Student: An aspartate on a helix of the addiction module toxin RelE faces the nanobody we are starting from.

The target is: MLKLNVSKTEYFEKLVKKLTKKYRNIENDIDSFLAEIENIEDLGISLGSNLYKARIKNTDNNKGKSGGYRLISYLQLKDNELTMIYIYSKSQLENISENELDNIIVETYNRQR

The starting binder is: QVQLQESGGGLVQAGGSLRLSCAASERLSEKQKMGWFRQGPGKEREFAAAIGWNEVMMYYADSVKGRFTISRDNDKNTVYLQMNSLKPDDTAVYYCAAKRKSRRGWYNSPDAYQYWGQGTQVTVSS

Backbone model:
């Protein structure tokens, strides 16, 4: 049975605090998503380097998962560790594509670890 | 109404171990998150550990990570906190708490939890 120790980076906490100003239920939305994970595939699509991207419903808007948040997490499977490293709202992207942002996140995190 | 009862507290020497149990009066929905909080002398209640309803996701305060292990036995409707390598700073009343999935709040916030036990005292002597 899959068992993971979940943590979050200080930067992730900062991002959540920022999003909470507009989306008051973001913490519960993240919690609900994590509570439904049963398999590694539930972490979302692989971005390489043990990074995964998940779509999370934003219950503070009407756009479902496709218009909700994107959670980037880092999985150290042999240590059973899942670290939440980045989150953004798709509906707040204006001058950058989702793919461009994802690539920047992956490159930045790979450089810093 | 869900009632929670902690047990397993006591006096232990530094470096020792204790296992806390939290029994629920009714079957906890698999949709509820369970947590352990603690309140030391003269301190505010602080988060120690939490576990999701599916037993996949576990959460720990930095101060206990690596020393404490949370688990749950849905057949016995019970949540456990295995505490190893105990230190005098771990001295506190330990509270079991339950949070409904739909309730607002983060897993480490006491305000997110609506059901609380009476607490069990853990005292770690030097």
């Amino acid at each position: 049975m899959l068992k993971l120790n979940v943590s979050k980076t200080e930067y992730f906490e900062k991002l959540v605090k920022k999003l909470t100003k507009k989306y008051r239920n973001i913490e519960n939305d993240i919690d609900s998503f994590l509570a439904e994970i049963e398999n590694i595939e539930d972490l979302g699509i692989s971005l390489g380097s043990n990074l995964y991207k998940a779509r999370i419903k934003n219950t503070d808007n009407n756009k479902g998962k496709s218009g909700g948040y994107r959670l980037i997490s880092y999985l150290q499977l042999k240590d059973n560790e899942l670290t939440m490293i980045y989150i953004y709202s798709k509906s707040q992207l204006e001058n950058i594509s989702e793919n461009e942002l994802d690539n920047i996140i992956v490159e930045t995190y790979n450089r810093q670890r | 109404q869900v009632q929670l009862q902690e047990s397993g507290g006591g006096l232990v020497q530094a470096g020792g171990s204790l296992r806390l149990s939290c029994a629920a009066s009714e079957r906890l929905s698999e949709k509820q998150k369970m947590g352990w909080f603690r309140q030391g002398p003269g301190k505010e209640r602080e988060f120690a550990a939490a576990i999701g309803w599916n037993e996949v996701m576990m959460y720990y305060a930095d101060s206990v990570k690596g020393r404490f292990t949370i688990s749950r036995d849905n057949d016995k409707n019970t949540v456990y906190l295995q505490m190893n390598s105990l230190k005098p700073d771990d001295t506190a009343v330990y509270y079991c708490a339950a949070k409904r999935k739909s309730r607002r709040g983060w897993y480490n916030s006491p305000d997110a939890y609506q059901y609380w036990g009476q607490g069990t005292q853990v005292t770690v002597s030097s």

How do they meet?

Tutor: That aspartate, target D31, forms salt bridges with binder K33 and K99. The binder's CDR2 pairs backbone to backbone with target strand residues L4 and V6, while W106 in CDR3 rests against target K8, E27, I30 and M84. All structures and outcomes here are computed from models of the interface, not measured.

Student: Is binding preserved when the binder carries W53Y, M58T, W106F and Y107M?

Tutor: No, predicted binding is greatly reduced. The replacements alter side chains that meet target A35, K3 and the patch around I30, and the variant has no reliable placement. No single replacement can be blamed, and the starting design remains the incumbent, our best so far.

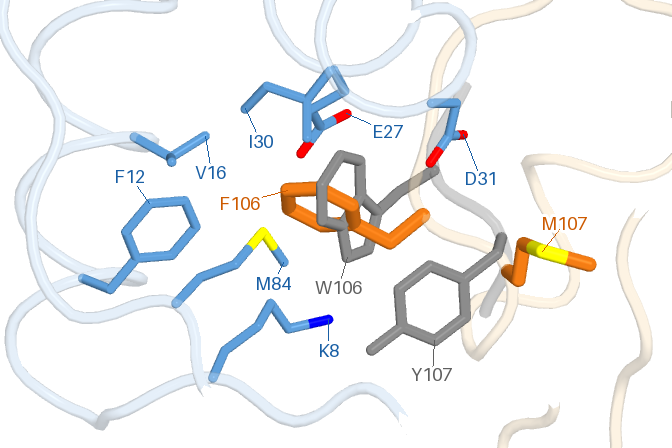
Binder W106F and Y107M near target K8, E27 and I30, with old side chains gray, new ones orange and target residues blue. Dashes in these pictures mark polar contacts in a single prediction; the text counts only contacts that most of the models share.

Student: Assess whether V56T damages binding.

Tutor: It doesn't; predicted binding improves, making this the incumbent. This CDR2 residue keeps its backbone bond to target L4 and shifts its packing from target L2 to M1. Binder W53 and Y107 gain contact with target D31 and K8 respectively, while binder K99 loses its salt bridge. Threonine is shaped like valine but polar, and the benefit may come from this wider resettling.

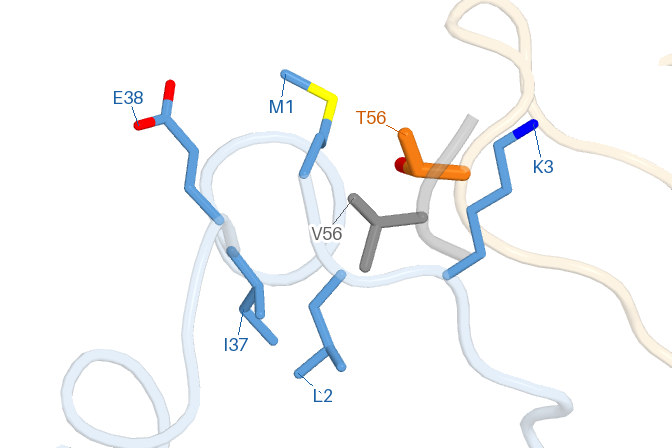
Binder V56T beside target M1, L2 and K3.

Student: Does the Y107M variant bind less or more avidly than the incumbent?

Tutor: Less avidly, by prediction. The CDR3 tyrosine lies against target K8, and with methionine the binder cannot be placed confidently. A flexible chain may be a poor substitute for the hydroxyl-bearing ring.

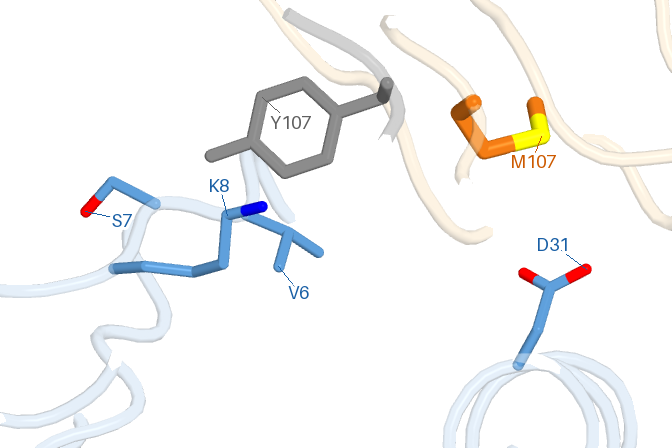
Binder Y107M near target K8 and D31.

Student: Do N54Y, T56R, K99V and R104F leave binding intact?

Tutor: No, they severely impair modelled binding. Binder N54 loses the amide that bonds to target A35's backbone, and a long, charged arginine arrives beside the paired strand. Either could hurt, but there is no trustworthy pose to show it.

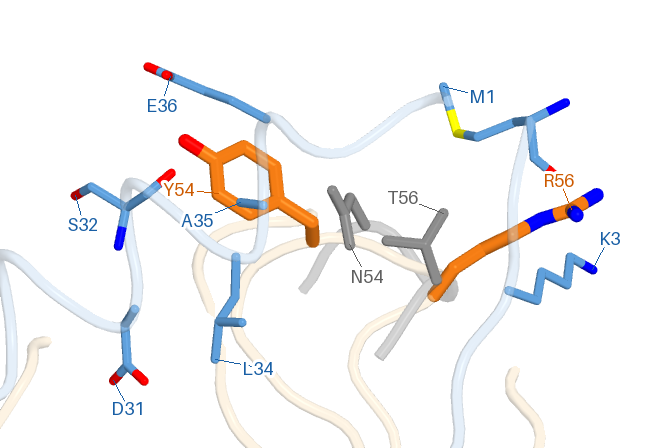
Binder T56R and N54Y laid onto the earlier pose, near target M1, K3 and A35.

Student: What would you expect from S102I with G105D?

Tutor: Expect much weaker binding. The backbone of binder G105 bonds to target E27, so aspartate would bring a negative charge near another and restrict a flexible part of CDR3. Binder S102 only grazes target N28. With both replaced and no dependable pose, the cause stays uncertain.

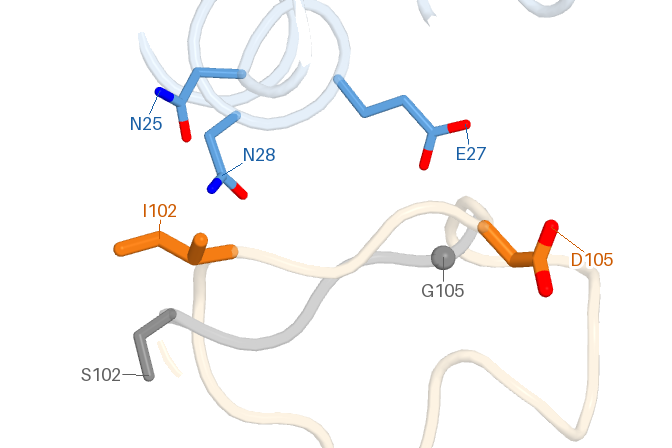
Binder S102I and G105D near target N25, E27 and N28.

Student: Is binding preserved with T56I, R104K and Y107F?

Tutor: No, it's predicted to fall. Binder I56 packs against target L2 and E38, and K104 eases the close approach of like charges at target R24. But F107 lets go of target K8, and binder W53 leaves target D31 and A35. Those losses seem to outweigh the gains, which include binder K99's restored salt bridge.

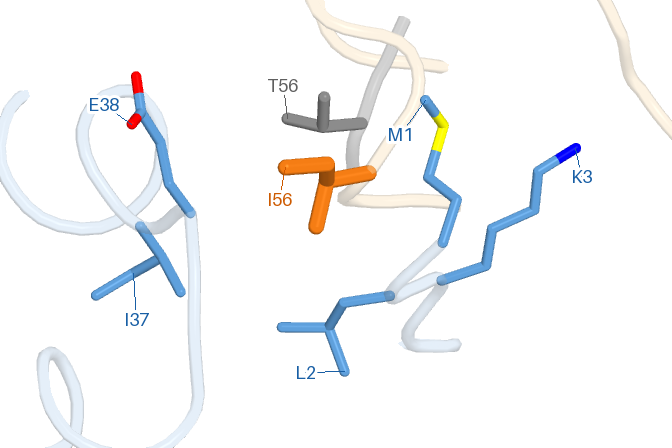
Binder T56I beside target M1, L2 and E38.

Student: Assess whether G105T damages binding.

Tutor: It does; computed binding suffers. The backbone bond to target E27 survives, though binder W53 loses contact with target D31. The local contacts offer little explanation; perhaps the loop favors glycine's backbone freedom.

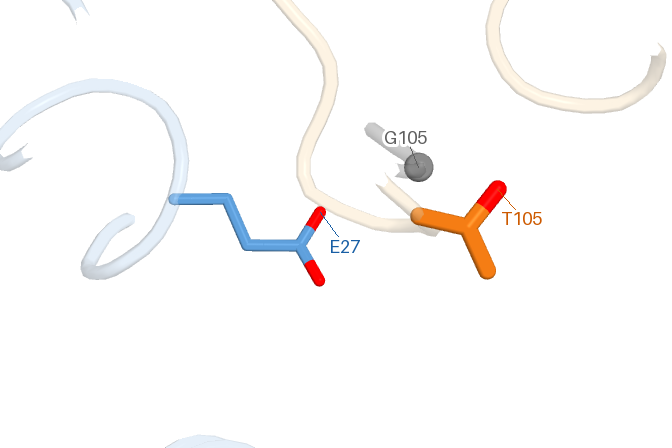
Binder G105T beside target E27.

Student: With G52T, M57I and M58T, does the binder hold on less or more avidly?

Tutor: More avidly in the model, and this becomes the incumbent. T52 reaches target A35, where glycine had no lasting contact. I57 still covers target L4, V6 and I37, and T58 keeps the strand pairing while giving up target K3, which now forms a salt bridge with binder E55. Beta-branched residues suit strands, which may help, but the trial isolates no replacement.

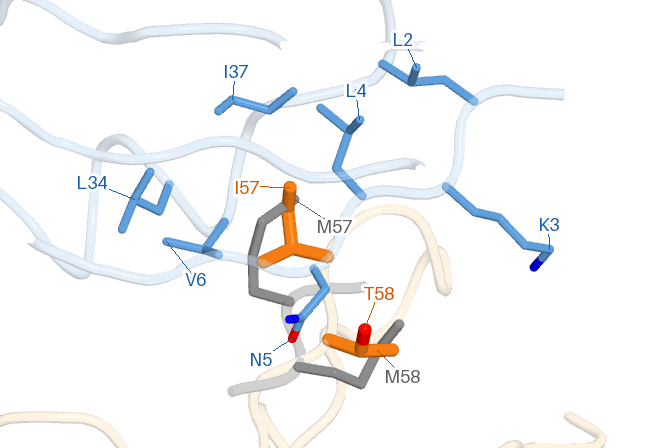
Binder M57I and M58T along target K3, L4, V6 and I37.

Student: Does Y107M leave binding intact on this incumbent?

Tutor: No, it again impairs predicted binding. Here tyrosine hydrogen-bonds to target K8, whereas methionine settles against target D31. Trading a polar bond for a greasy contact with a charged residue is plausibly a poor exchange.

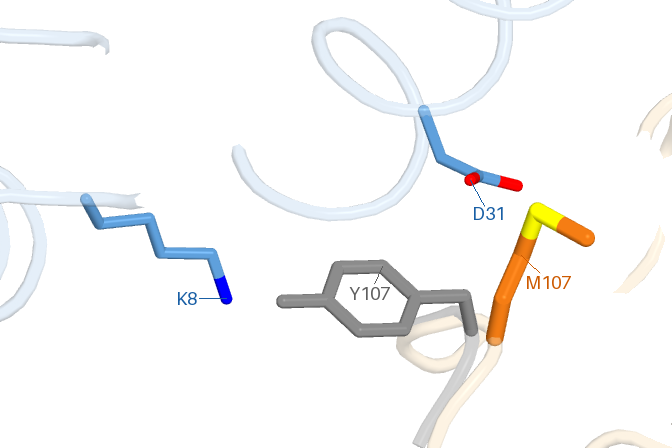
Binder Y107M with target K8 and D31.

Student: What would you expect from K33L, T58P, G105N and N108K?

Tutor: Expect far weaker binding, with no convincing pose. Proline lacks the backbone hydrogen used in strand pairing, so it probably disrupts binder position 58's bonding to target L4 and V6. Leucine also cannot keep the salt bridge to target D31, but these effects cannot be separated.

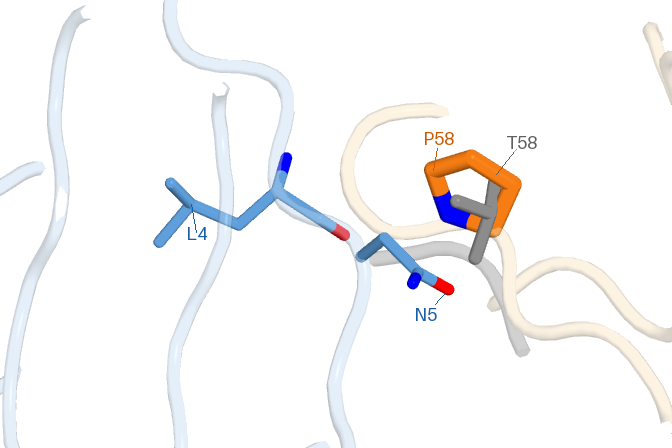
Binder T58P laid onto the earlier pose, beside target L4 and N5.

Student: Is binding preserved with T52S, E55Q and T58L?

Tutor: Yes, essentially preserved in the prediction, so the incumbent stays. S52 loses target A35, and Q55 has a backbone hydrogen bond to target K3 in place of the salt bridge. L58 adds packing on that lysine and keeps the strand pairing. Gains and losses appear to cancel.

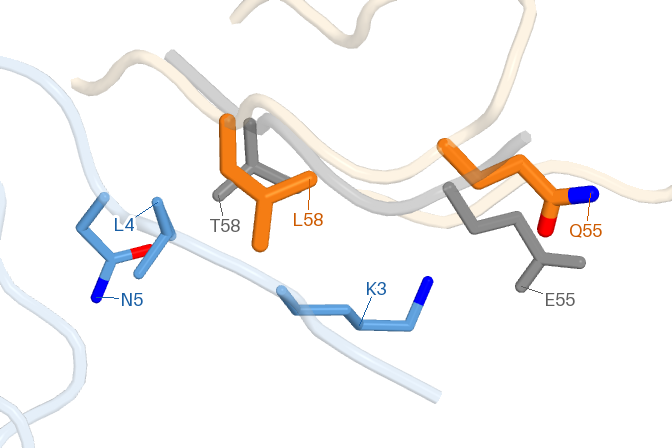
Binder T58L and E55Q beside target K3, L4 and N5.

Student: Assess whether reverting with T56V damages binding.

Tutor: It doesn't; modelled binding improves, and valine is carried forward. It keeps the backbone bond to target L4 and the packing on target L2 and I37, losing threonine's hydrogen bond to the I37 backbone. When threonine won earlier, it lay against target M1. Its neighbors have since changed and may now favor a wholly nonpolar side chain.

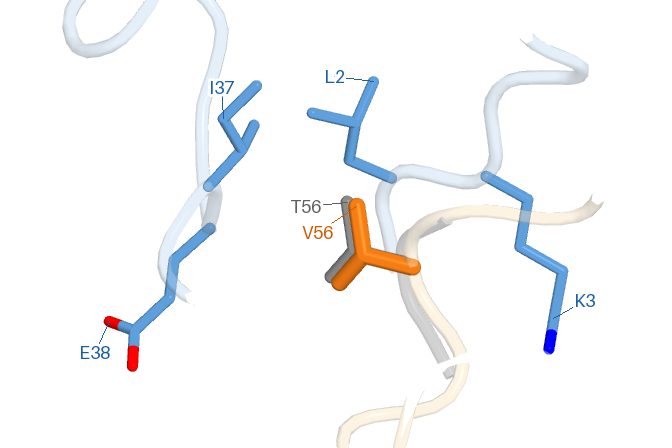
Binder T56V near target L2 and I37.

Student: Does the I57K variant bind less or more avidly?

Tutor: Far less avidly, by prediction, and no reliable pose emerges. Isoleucine sits on the hydrophobic patch of target L4, V6 and I37. Lysine would probably bury a charge there with nothing to balance it.

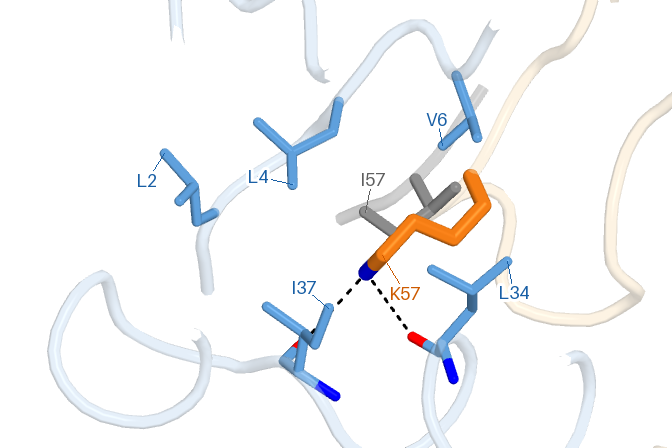
Binder I57K among target L4, V6, L34 and I37.

Student: Do W106F and Q114D leave binding intact?

Tutor: Yes, and they improve it in the model, giving a new incumbent. The smaller ring retains target F12, V16, E27 and I30 and adds K8, giving up M84 and a hydrogen bond to E27. Binder G105's backbone now bonds to that glutamate. Position 114 makes no lasting contact either way, so the ring is the likelier cause, though it is not tested alone.

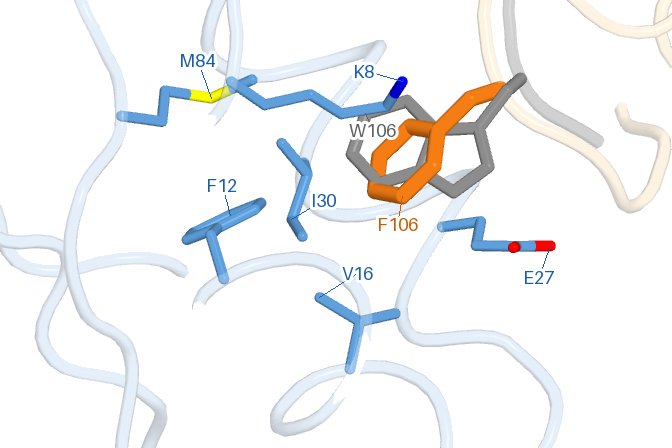
Binder W106F among target K8, F12, V16, E27 and I30.

Student: What would you expect from T58I, G105A and Y107F?

Tutor: Expect much weaker binding. I58 keeps the strand pairing and adds contact with target K3, but A105 loses the backbone bond to target E27. Binder F107 and F106 both lean onto target D31, with F106 leaving target V16. That suggests an unfavorable shift of CDR3.

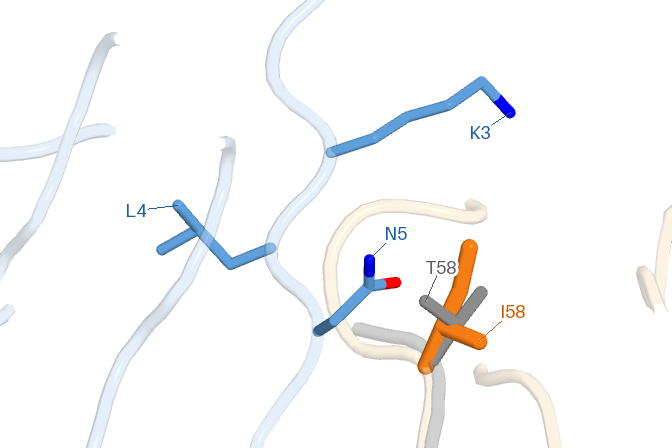
Binder T58I beside target K3, L4 and N5.

Student: Is binding preserved with Y107F alone?

Tutor: No, predicted binding is reduced. Tyrosine only brushes target V6, S7 and K8 here, while phenylalanine packs against K8, so the contacts don't explain the loss. Still, only the hydroxyl is removed, and methionine lacks it too, which suggests that it matters.

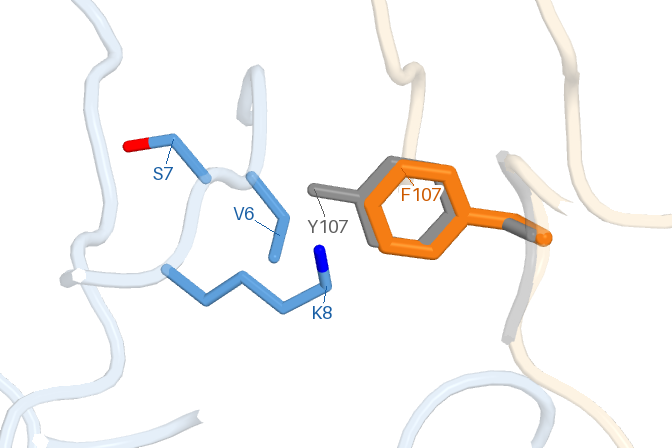
Binder Y107F near target V6, S7 and K8.

Student: Assess whether K33I, E55G, K101V and S109N damage binding.

Tutor: They don't; computed binding improves, and all are kept. In CDR1, I33 packs against target D31 in place of a salt bridge. V101 gains packing and a backbone bond at target S32, where lysine had no steady contact. G55 gives up the bonds to target K3, and N109 makes no lasting contact. Binder S102, R104 and Y107 gain hydrogen bonds to target N28, N25 and D31 respectively. A closer fit along the helix may explain the group's success.

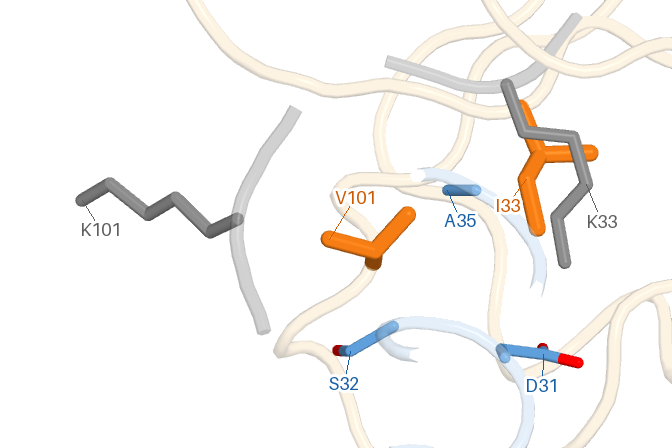
Binder K101V and K33I near target D31, S32 and A35, with the old binder laid onto the new pose.

Student: Which design is best overall?

Tutor: That one, predicted to bind far better than the start, with a confidently modelled interface. It carries K33I, G52T, E55G, M57I, M58T, K101V, W106F, S109N and Q114D.

Its sequence is: QVQLQESGGGLVQAGGSLRLSCAASERLSEKQIMGWFRQGPGKEREFAAAITWNGVITYYADSVKGRFTISRDNDKNTVYLQMNSLKPDDTAVYYCAAKRVSRRGFYNNPDAYDYWGQGTQVTVSS

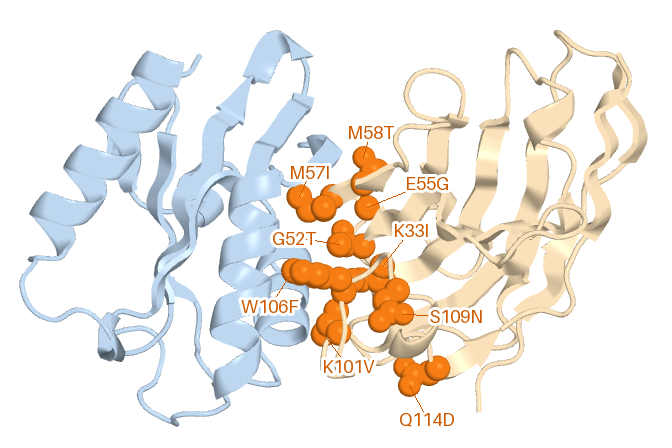
The final complex, with the target pale blue, the binder pale orange and side chains that differ from the start as orange spheres.

Student: So what does this target want from a binder?

Tutor: The predictions favor a CDR2 whose backbone at 56 and 58 pairs with target L4 and V6. They favor valine at 56 in the final setting and a hydrophobic residue at 57, while 58 accommodates threonine or leucine. In CDR3 they favor glycine at 105, phenylalanine at 106 against target V16 and I30, and tyrosine at 107 near target K8.

Along the helix, the favored design packs the beta-branched binder residues I33, T52 and V101 against target D31, A35 and S32, with binder K99 supplying the salt bridge to D31. The predictions argue against lysine at 57, a side chain at 105, methionine or phenylalanine at 107, and probably proline in the paired strand.